Student: The target is glutamyl-tRNA synthetase from Lactobacillaceae.

Target sequence: MYQLHVKTKTKELVLTREEAPALENLLDALKVQRIDIQRNESDSEKLQKDWMNALVDFALRFWGSNGLTKKDVLAGVSAVDGYNEIMAAVVATLGYDDNDDDEGDDPKE

Starting binder: SLRERRRRELARARAALERVIAEANAYPRIVPESDEQRRKLRRLRGAFGRAIRATRELISLYESGSRDPEEYFLARLRLAKALSEVRQAQRALQ

The predicted pose of the binder on its target:
Amino acid sequence: MYQLHVKTKTKELVLTREEAPALENLLDALKVQRIDIQRNESDSEKLQKDWMNALVDFALRFWGSNGLTKKDVLAGVSAVDGYNEIMAAVVATLGYDDNDDDEGDDPKE
Amino acid sequence: SLRERRRRELARARAALERVIAEANAYPRIVPESDEQRRKLRRLRGAFGRAIRATRELISLYESGSRDPEEYFLARLRLAKALSEVRQAQRALQ
């Protein structure tokens, strides 16, 4: 299950997705990756904006718009926690997602 | 400059590591009151461990001076995923 917290003017929404990523999500995630690689070689404000827009476009398709615009997502998704939620979905879509059901450093009990 | 940007990114990663360690240390003193709470605390501890590892790997990558943009992309992605898992585990504990 994938979640995204979005604060609106009246309440905080929790968008959920149960389904695994689809091919359309992969196309959006590959665009995020391509722009990230491009912006790694340039301190361009345009590339930073293009990258952020690609992230928002990914999120809107991945969770469905739920009546939200790109402006709503940019304003309502927190810069740290919300950003990390979108990136976690990108990780899963690109196929880099490691199984997270182990107990980390602790032995199984 | 890209050199200056890398220096700032390394500094931010080091600060993030200190914050994650500090958050992780807050939970060793919690005594679980149920088997359910015990499992949730174990999950949270595992998520912190993964976040600390991911942050150290990103720091090591910046210190190496790698010129491979995909390595930085993947390291940042893994860190973001690990931090999201910490928040999910914290929410589940509440």

Tutor: Every structure and outcome here is a model's prediction, with nothing measured in a lab.

Student: What happens when the binder takes Arg45 to Ile and Arg87 to Glu?

Tutor: Predicted binding is weaker, so the starting design remains the parent, the best so far. Arg87, on the binder's third helix, forms a salt bridge with target Asp81. Glu instead puts a negative charge beside target Asp81 and Glu85, the likely cost, since position 45 has no steady contact either way.

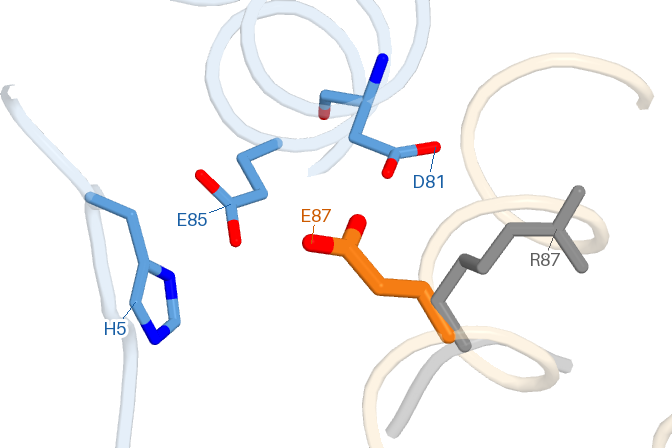
Arg87 to Glu, with the old side chain gray, the new one orange, and target His5, Asp81 and Glu85 blue. In every panel, a dashed line is a polar contact in that particular model; the text goes by what most predictions agree on, which may be fewer bonds.

Student: How about Arg6 to Glu, Arg45 to Asn, Phe73 to Tyr and Leu83 to Pro?

Tutor: Computed binding goes down sharply, and the model cannot place the binder reliably. In the parent, Arg6 hydrogen-bonds to target Asn40, and Phe73 rests against target Gln33, Asp36 and Leu94. Either contact may suffer, and proline may distort the third helix.

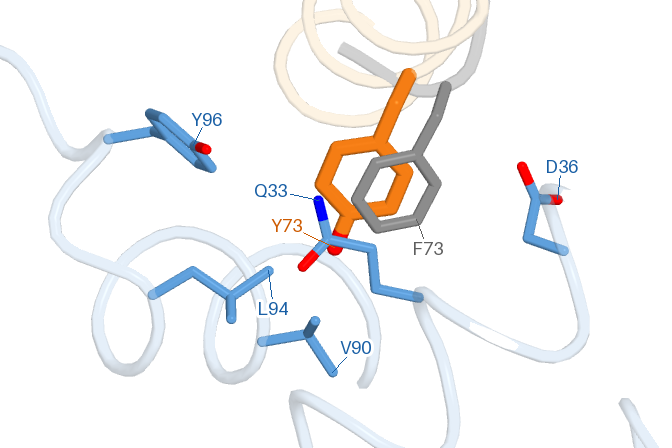
Phe73 to Tyr, laid onto the parent's pose, near target Gln33, Asp36 and Leu94.

Student: And Arg42 to Met, Arg45 to Asn and Arg87 to Leu?

Tutor: The predicted effect is negative. Leu87 still touches target Asp81 but cannot form the salt bridge, which again suggests that positive charge matters here. Binder positions 42 and 45, on the second helix, only lose or gain faint contacts with the target's tail.

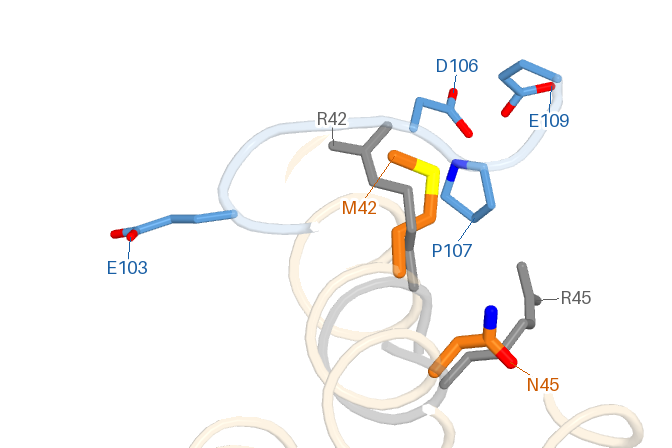
Arg42 to Met and Arg45 to Asn, with target Glu103, Pro107 and Glu109.

Student: What of Gly49 to Arg, Glu70 to Arg, Arg76 to Asp and Leu83 to Asn?

Tutor: This design is predicted to bind better and becomes the parent. Binder position 76 swaps its salt bridge from target Asp36 to Arg39, keeping a like-charged neighbour either way. Asn83 sits more firmly against target Asn84, Arg49 grazes the acidic tail, and Arg70 touches target Ile37 less than Glu did. No single edit can take the credit.

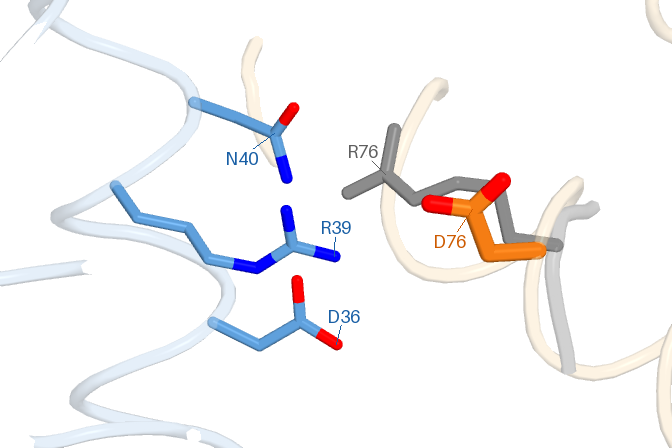
Arg76 to Asp, beside target Asp36, Arg39 and Asn40.

Student: What do Arg45 to Met and Leu77 to Arg do?

Tutor: The binder is far less likely to bind, by the model, and its placement is uncertain. The parent's Leu77, on the third helix, lies against target Met87, Val91 and Tyr96. Burying a long, charged side chain on that hydrophobic patch is probably costly.

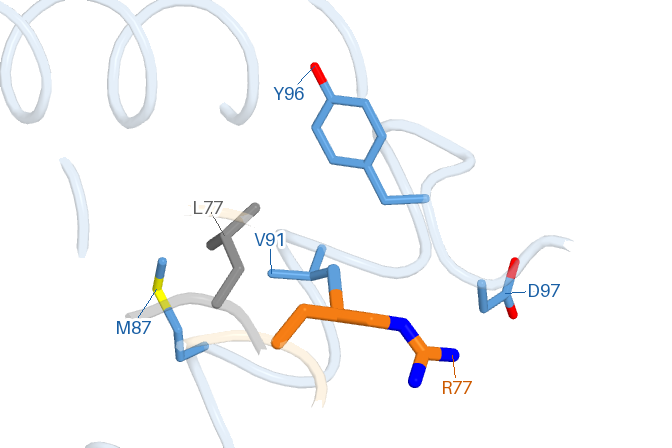
Leu77 to Arg, with target Met87, Val91 and Tyr96.

Student: Suppose the edits are Arg42 to Glu, Arg49 to Gly and Leu77 to Tyr.

Tutor: Predicted binding is much weaker. Tyr77 keeps target Met87 and Val91 and hydrogen-bonds to Asp98, but loses Tyr96. Glu42 loses touch with the tail, while Gly49 makes a backbone hydrogen bond to target Asp105. The binder shifts and its first-helix contacts rearrange, perhaps because the ring is too bulky.

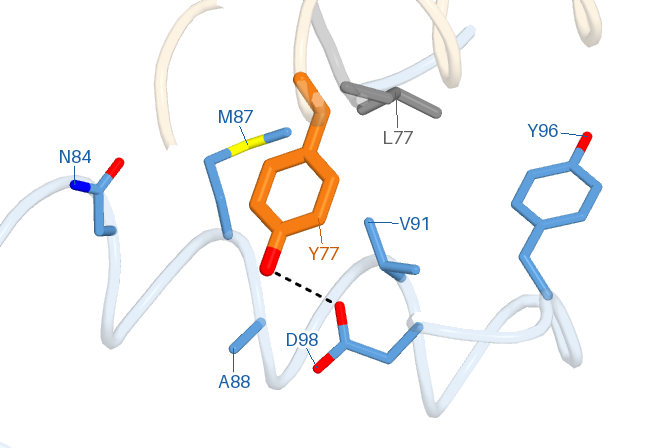
Leu77 to Tyr, among target Met87, Val91, Tyr96 and Asp98.

Student: How do Arg43 to Glu and Arg49 to Pro fare?

Tutor: Computed binding is about unchanged, and the parent stays. Binder position 43 has no steady contact before or after, and Pro49 gives up only a light touch on target Gly104 and Pro107, which seems dispensable.

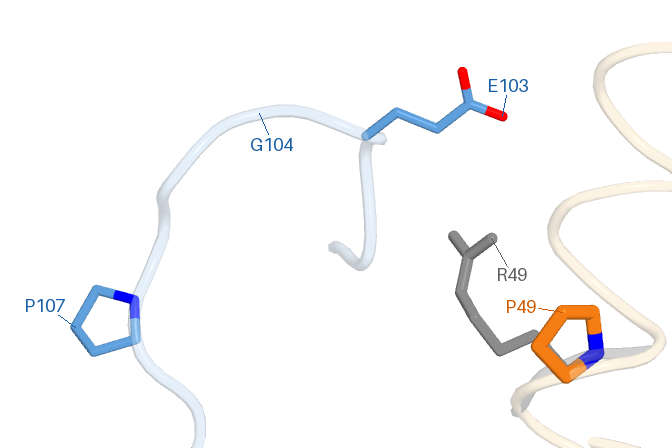
Arg49 to Pro, near target Glu103, Gly104 and Pro107.

Student: What about Leu2 to Phe, Arg6 to His, Ala47 to Asp and Phe73 to Tyr?

Tutor: The predicted effect is strongly negative, leaving no trustworthy pose. The parent's Leu2 and Arg6 meet target Ser42 and Asn40, and its Phe73 meets target Gln33, Asp36 and Ile37. Both trials with Tyr73 also replace Arg6, so the added hydroxyl cannot be blamed alone.

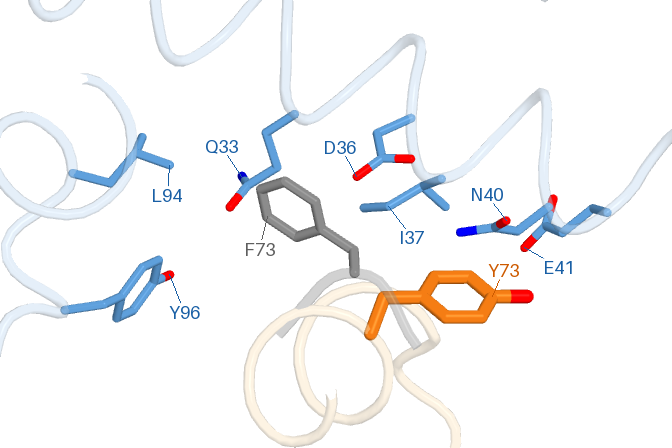
Phe73 to Tyr, with target Gln33, Asp36 and Ile37.

Student: And Arg43 to Leu, Arg49 to Gln and Arg56 to Asp?

Tutor: The design is predicted to bind far worse. The contacts do not explain it, as only Arg49's faint touch on the tail disappears. Losing three positive charges and adding a negative one might reduce long-range attraction to this acidic target.

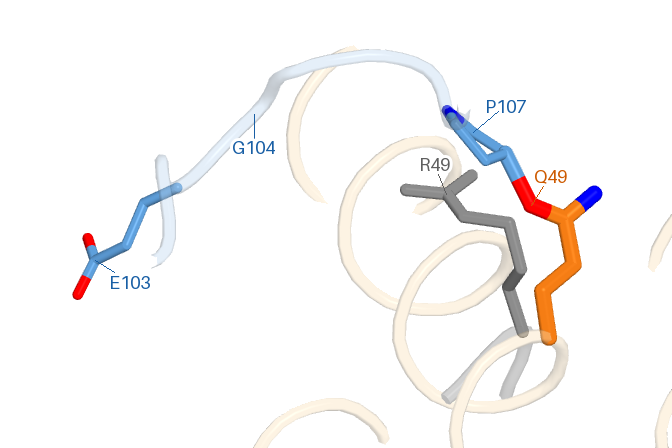
Arg49 to Gln, near target Glu103, Gly104 and Pro107.

Student: What comes of Leu2 to Ala, Arg49 to Pro, Arg56 to Glu and Phe73 to Ile?

Tutor: Computed binding falls steeply, with no reliable pose. Pro49 is tolerated in an earlier trial, which points toward the other edits. Ala2 offers less surface to target Ser42, Glu56 reverses a charge, and branched Ile73 may fit poorly where the flat ring lies.

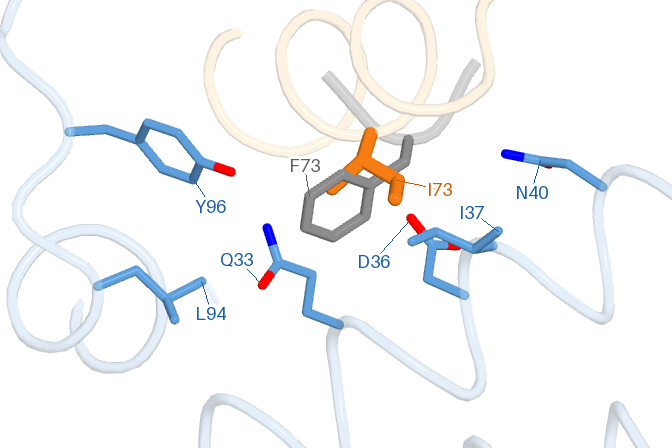
Phe73 to Ile, beside target Gln33, Asp36 and Ile37.

Student: How about Arg7 to Ala, Leu77 to Met and Ser84 to Ala?

Tutor: Predicted binding is much the same, so these edits are not kept. Flexible, nonpolar Met77 covers target Met87, Val91 and Tyr96 as Leu does. Binder Ala84 preserves the contact with target Asn84, and position 7 has no steady partner.

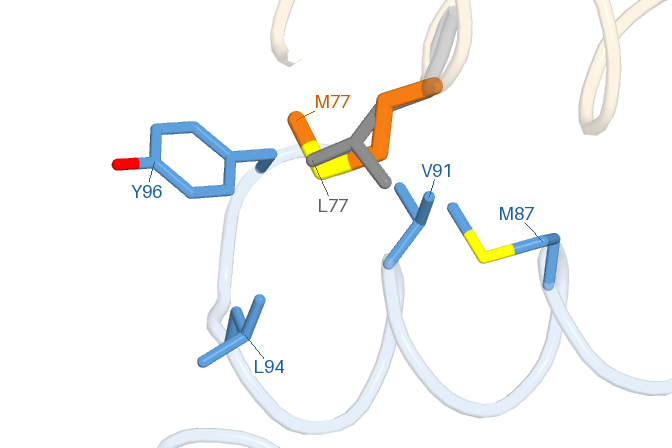
Leu77 to Met, with target Met87, Val91 and Tyr96.

Student: And Arg42 to Ala with Ala80 to Asn?

Tutor: By the model, this is much less likely to bind, and no dependable pose emerges. The parent's Ala80 fits against target Asn84 and Met87, where a larger, polar side chain may lack room. Its Arg42 only brushes the tail, though losing that charge could contribute.

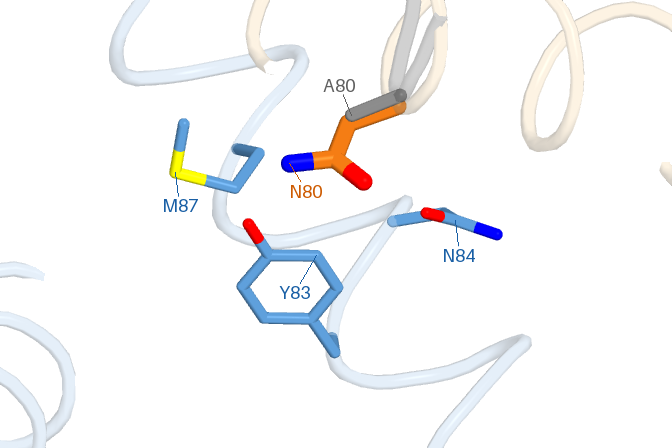
Ala80 to Asn, laid onto the parent's pose, by target Tyr83, Asn84 and Met87.

Student: What happens with Arg43 to Lys and Pro69 to Gly?

Tutor: Computed binding goes up, and both edits enter the parent. Pro69, at the start of the third helix, leans on target Ile37, Asn40 and Glu41, whereas Gly69 makes a backbone hydrogen bond to Glu41. Glycine has the backbone NH that proline lacks, a plausible benefit, though untested alone. Lys43 has no steady contact, and binder Phe73 regains target Leu94.

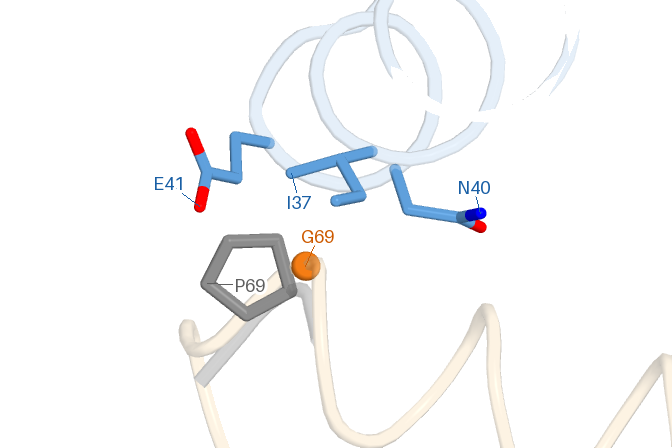
Pro69 to Gly, next to target Ile37, Asn40 and Glu41.

Student: What of Ala26 to Ile, Leu77 to Ala and Ser84 to Ala?

Tutor: The predicted effect is positive, making this the parent. Ala77 only grazes target Met87 and Val91, Ala84 still meets target Asn84, and Ile26 has no steady partner. Binder Asp76 trades its salt bridge with target Arg39 for a hydrogen bond to target Tyr83. Smaller side chains may let the helix settle differently, but their effects are not separated.

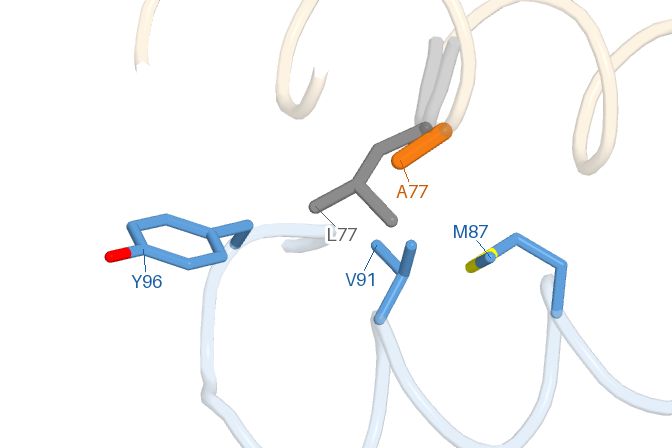
Leu77 to Ala, with target Met87, Val91 and Tyr96.

Student: How do Leu2 to Met, Arg5 to Lys and Ala77 to Asp fare?

Tutor: Predicted binding is far weaker. Asp77 sets a charge against hydrophobic target Val91, a likely penalty, and binder Asp76 loses its bond to target Tyr83. Met2 and Lys5 both reach target Asp43, but Lys5 lacks arginine's hydrogen bonds to target Asn40 and Ser42.

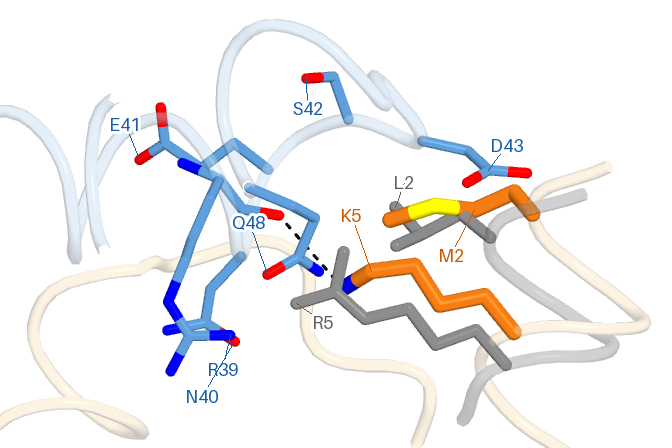
Arg5 to Lys and Leu2 to Met, along target Arg39 through Asp43.

Student: And Lys43 to Leu, Arg49 to Lys, Ala80 to Leu and Arg87 to Asn?

Tutor: Computed binding goes down a long way. Two of the parent's salt bridges vanish, Arg49 with target Asp106 and Arg87 with target Asp81. Leu80 still touches target Asn84 and Met87, but binder Asp76, Ala84 and Arg91 each lose a contact, as if its bulk props the helix away.

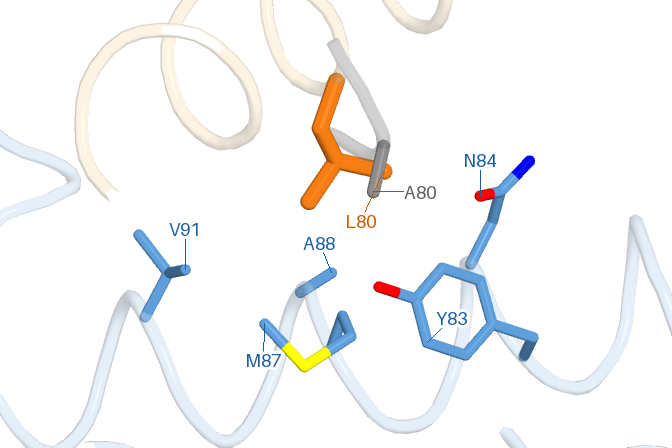
Ala80 to Leu, among target Tyr83, Asn84 and Met87.

Student: What about Leu2 to Phe, Arg50 to Tyr, Arg70 to Lys and Glu85 to Val?

Tutor: That design is predicted to bind worse. Phe2 spreads across target Asn40 through Asp43, and Tyr50 rests on target Asp100, so more contact is no guarantee of a gain. Lys70 lacks arginine's hydrogen bond to target Tyr96, one possible cost. Binder Val85 has no steady contact.

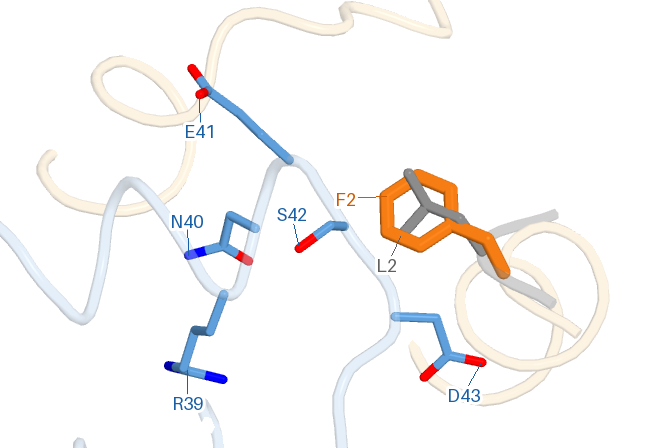
Leu2 to Phe, with target Asn40, Glu41, Ser42 and Asp43.

Student: What do Arg38 to Gln and Ala84 to Gly do?

Tutor: They make binding less likely, by the model. Without the methyl group, binder position 84 hardly reaches target Asn84, and glycine may also loosen the helix. Binder Arg70 loses its bond to target Tyr96, while position 38 has no steady contact either way.

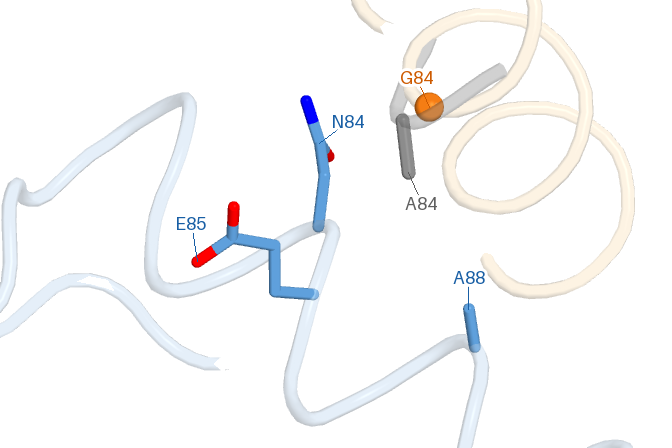
Ala84 to Gly, near target Asn84, Glu85 and Ala88.

Student: And Arg42 to Lys, Tyr72 to Met, Phe73 to Ala and Arg78 to Tyr?

Tutor: Predicted binding is weaker. The parent's Phe73 spans target Gln33, Asp36, Met87, Leu94 and Tyr96, while Ala reaches only Asp36 and Ile37. Lys42 loses target Glu109, and Met72 keeps target Asn40. Tyr78 adds packing and a hydrogen bond with target Tyr96, apparently too little to offset the losses.

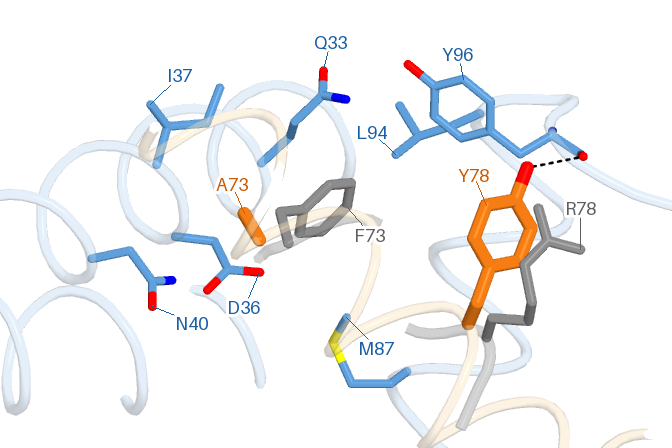
Phe73 to Ala and Arg78 to Tyr, with target Asp36, Ile37, Leu94 and Tyr96.

Student: Which design is best overall?

Tutor: The current parent, which is predicted to bind far better than the start. It carries Ala26 to Ile, Arg43 to Lys, Gly49 to Arg, Pro69 to Gly, Glu70 to Arg, Arg76 to Asp, Leu77 to Ala, Leu83 to Asn and Ser84 to Ala.

Its sequence: SLRERRRRELARARAALERVIAEANIYPRIVPESDEQRRKLRKLRGAFRRAIRATRELISLYESGSRDGREYFLADARLAKANAEVRQAQRALQ

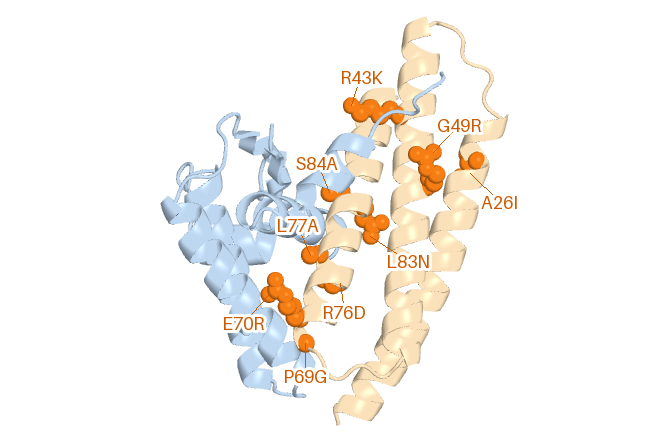
The final complex, with the target pale blue, the binder pale orange, and side chains that differ from the start as orange spheres.

Student: So what does this target want from a binder?

Tutor: The predictions favor an interface carried by the binder's third helix, though grouped edits make each preference an inference. They favor Phe at 73, reaching target Met87, Leu94 and Tyr96, with small, nonpolar Ala at 77, 80 and 84. Leu or Met also fits at 77, and Ser at 84.

Around that core they favor polar contacts. Binder Arg87 and Arg91 pair with target Asp81 and Glu85, while binder Gly69, Arg70 and Asp76 hydrogen-bond to target Glu41, Tyr96 and Tyr83. On the first helix, Arg5 and Arg6 hold the backbone around target Asn40, and a positively charged second helix seems to suit the acidic tail.

The predictions argue against a charge or an aromatic ring at binder position 77, larger residues at 80, glycine at 84, replacing Phe73 or Arg87, and stripping several positive charges from the second helix.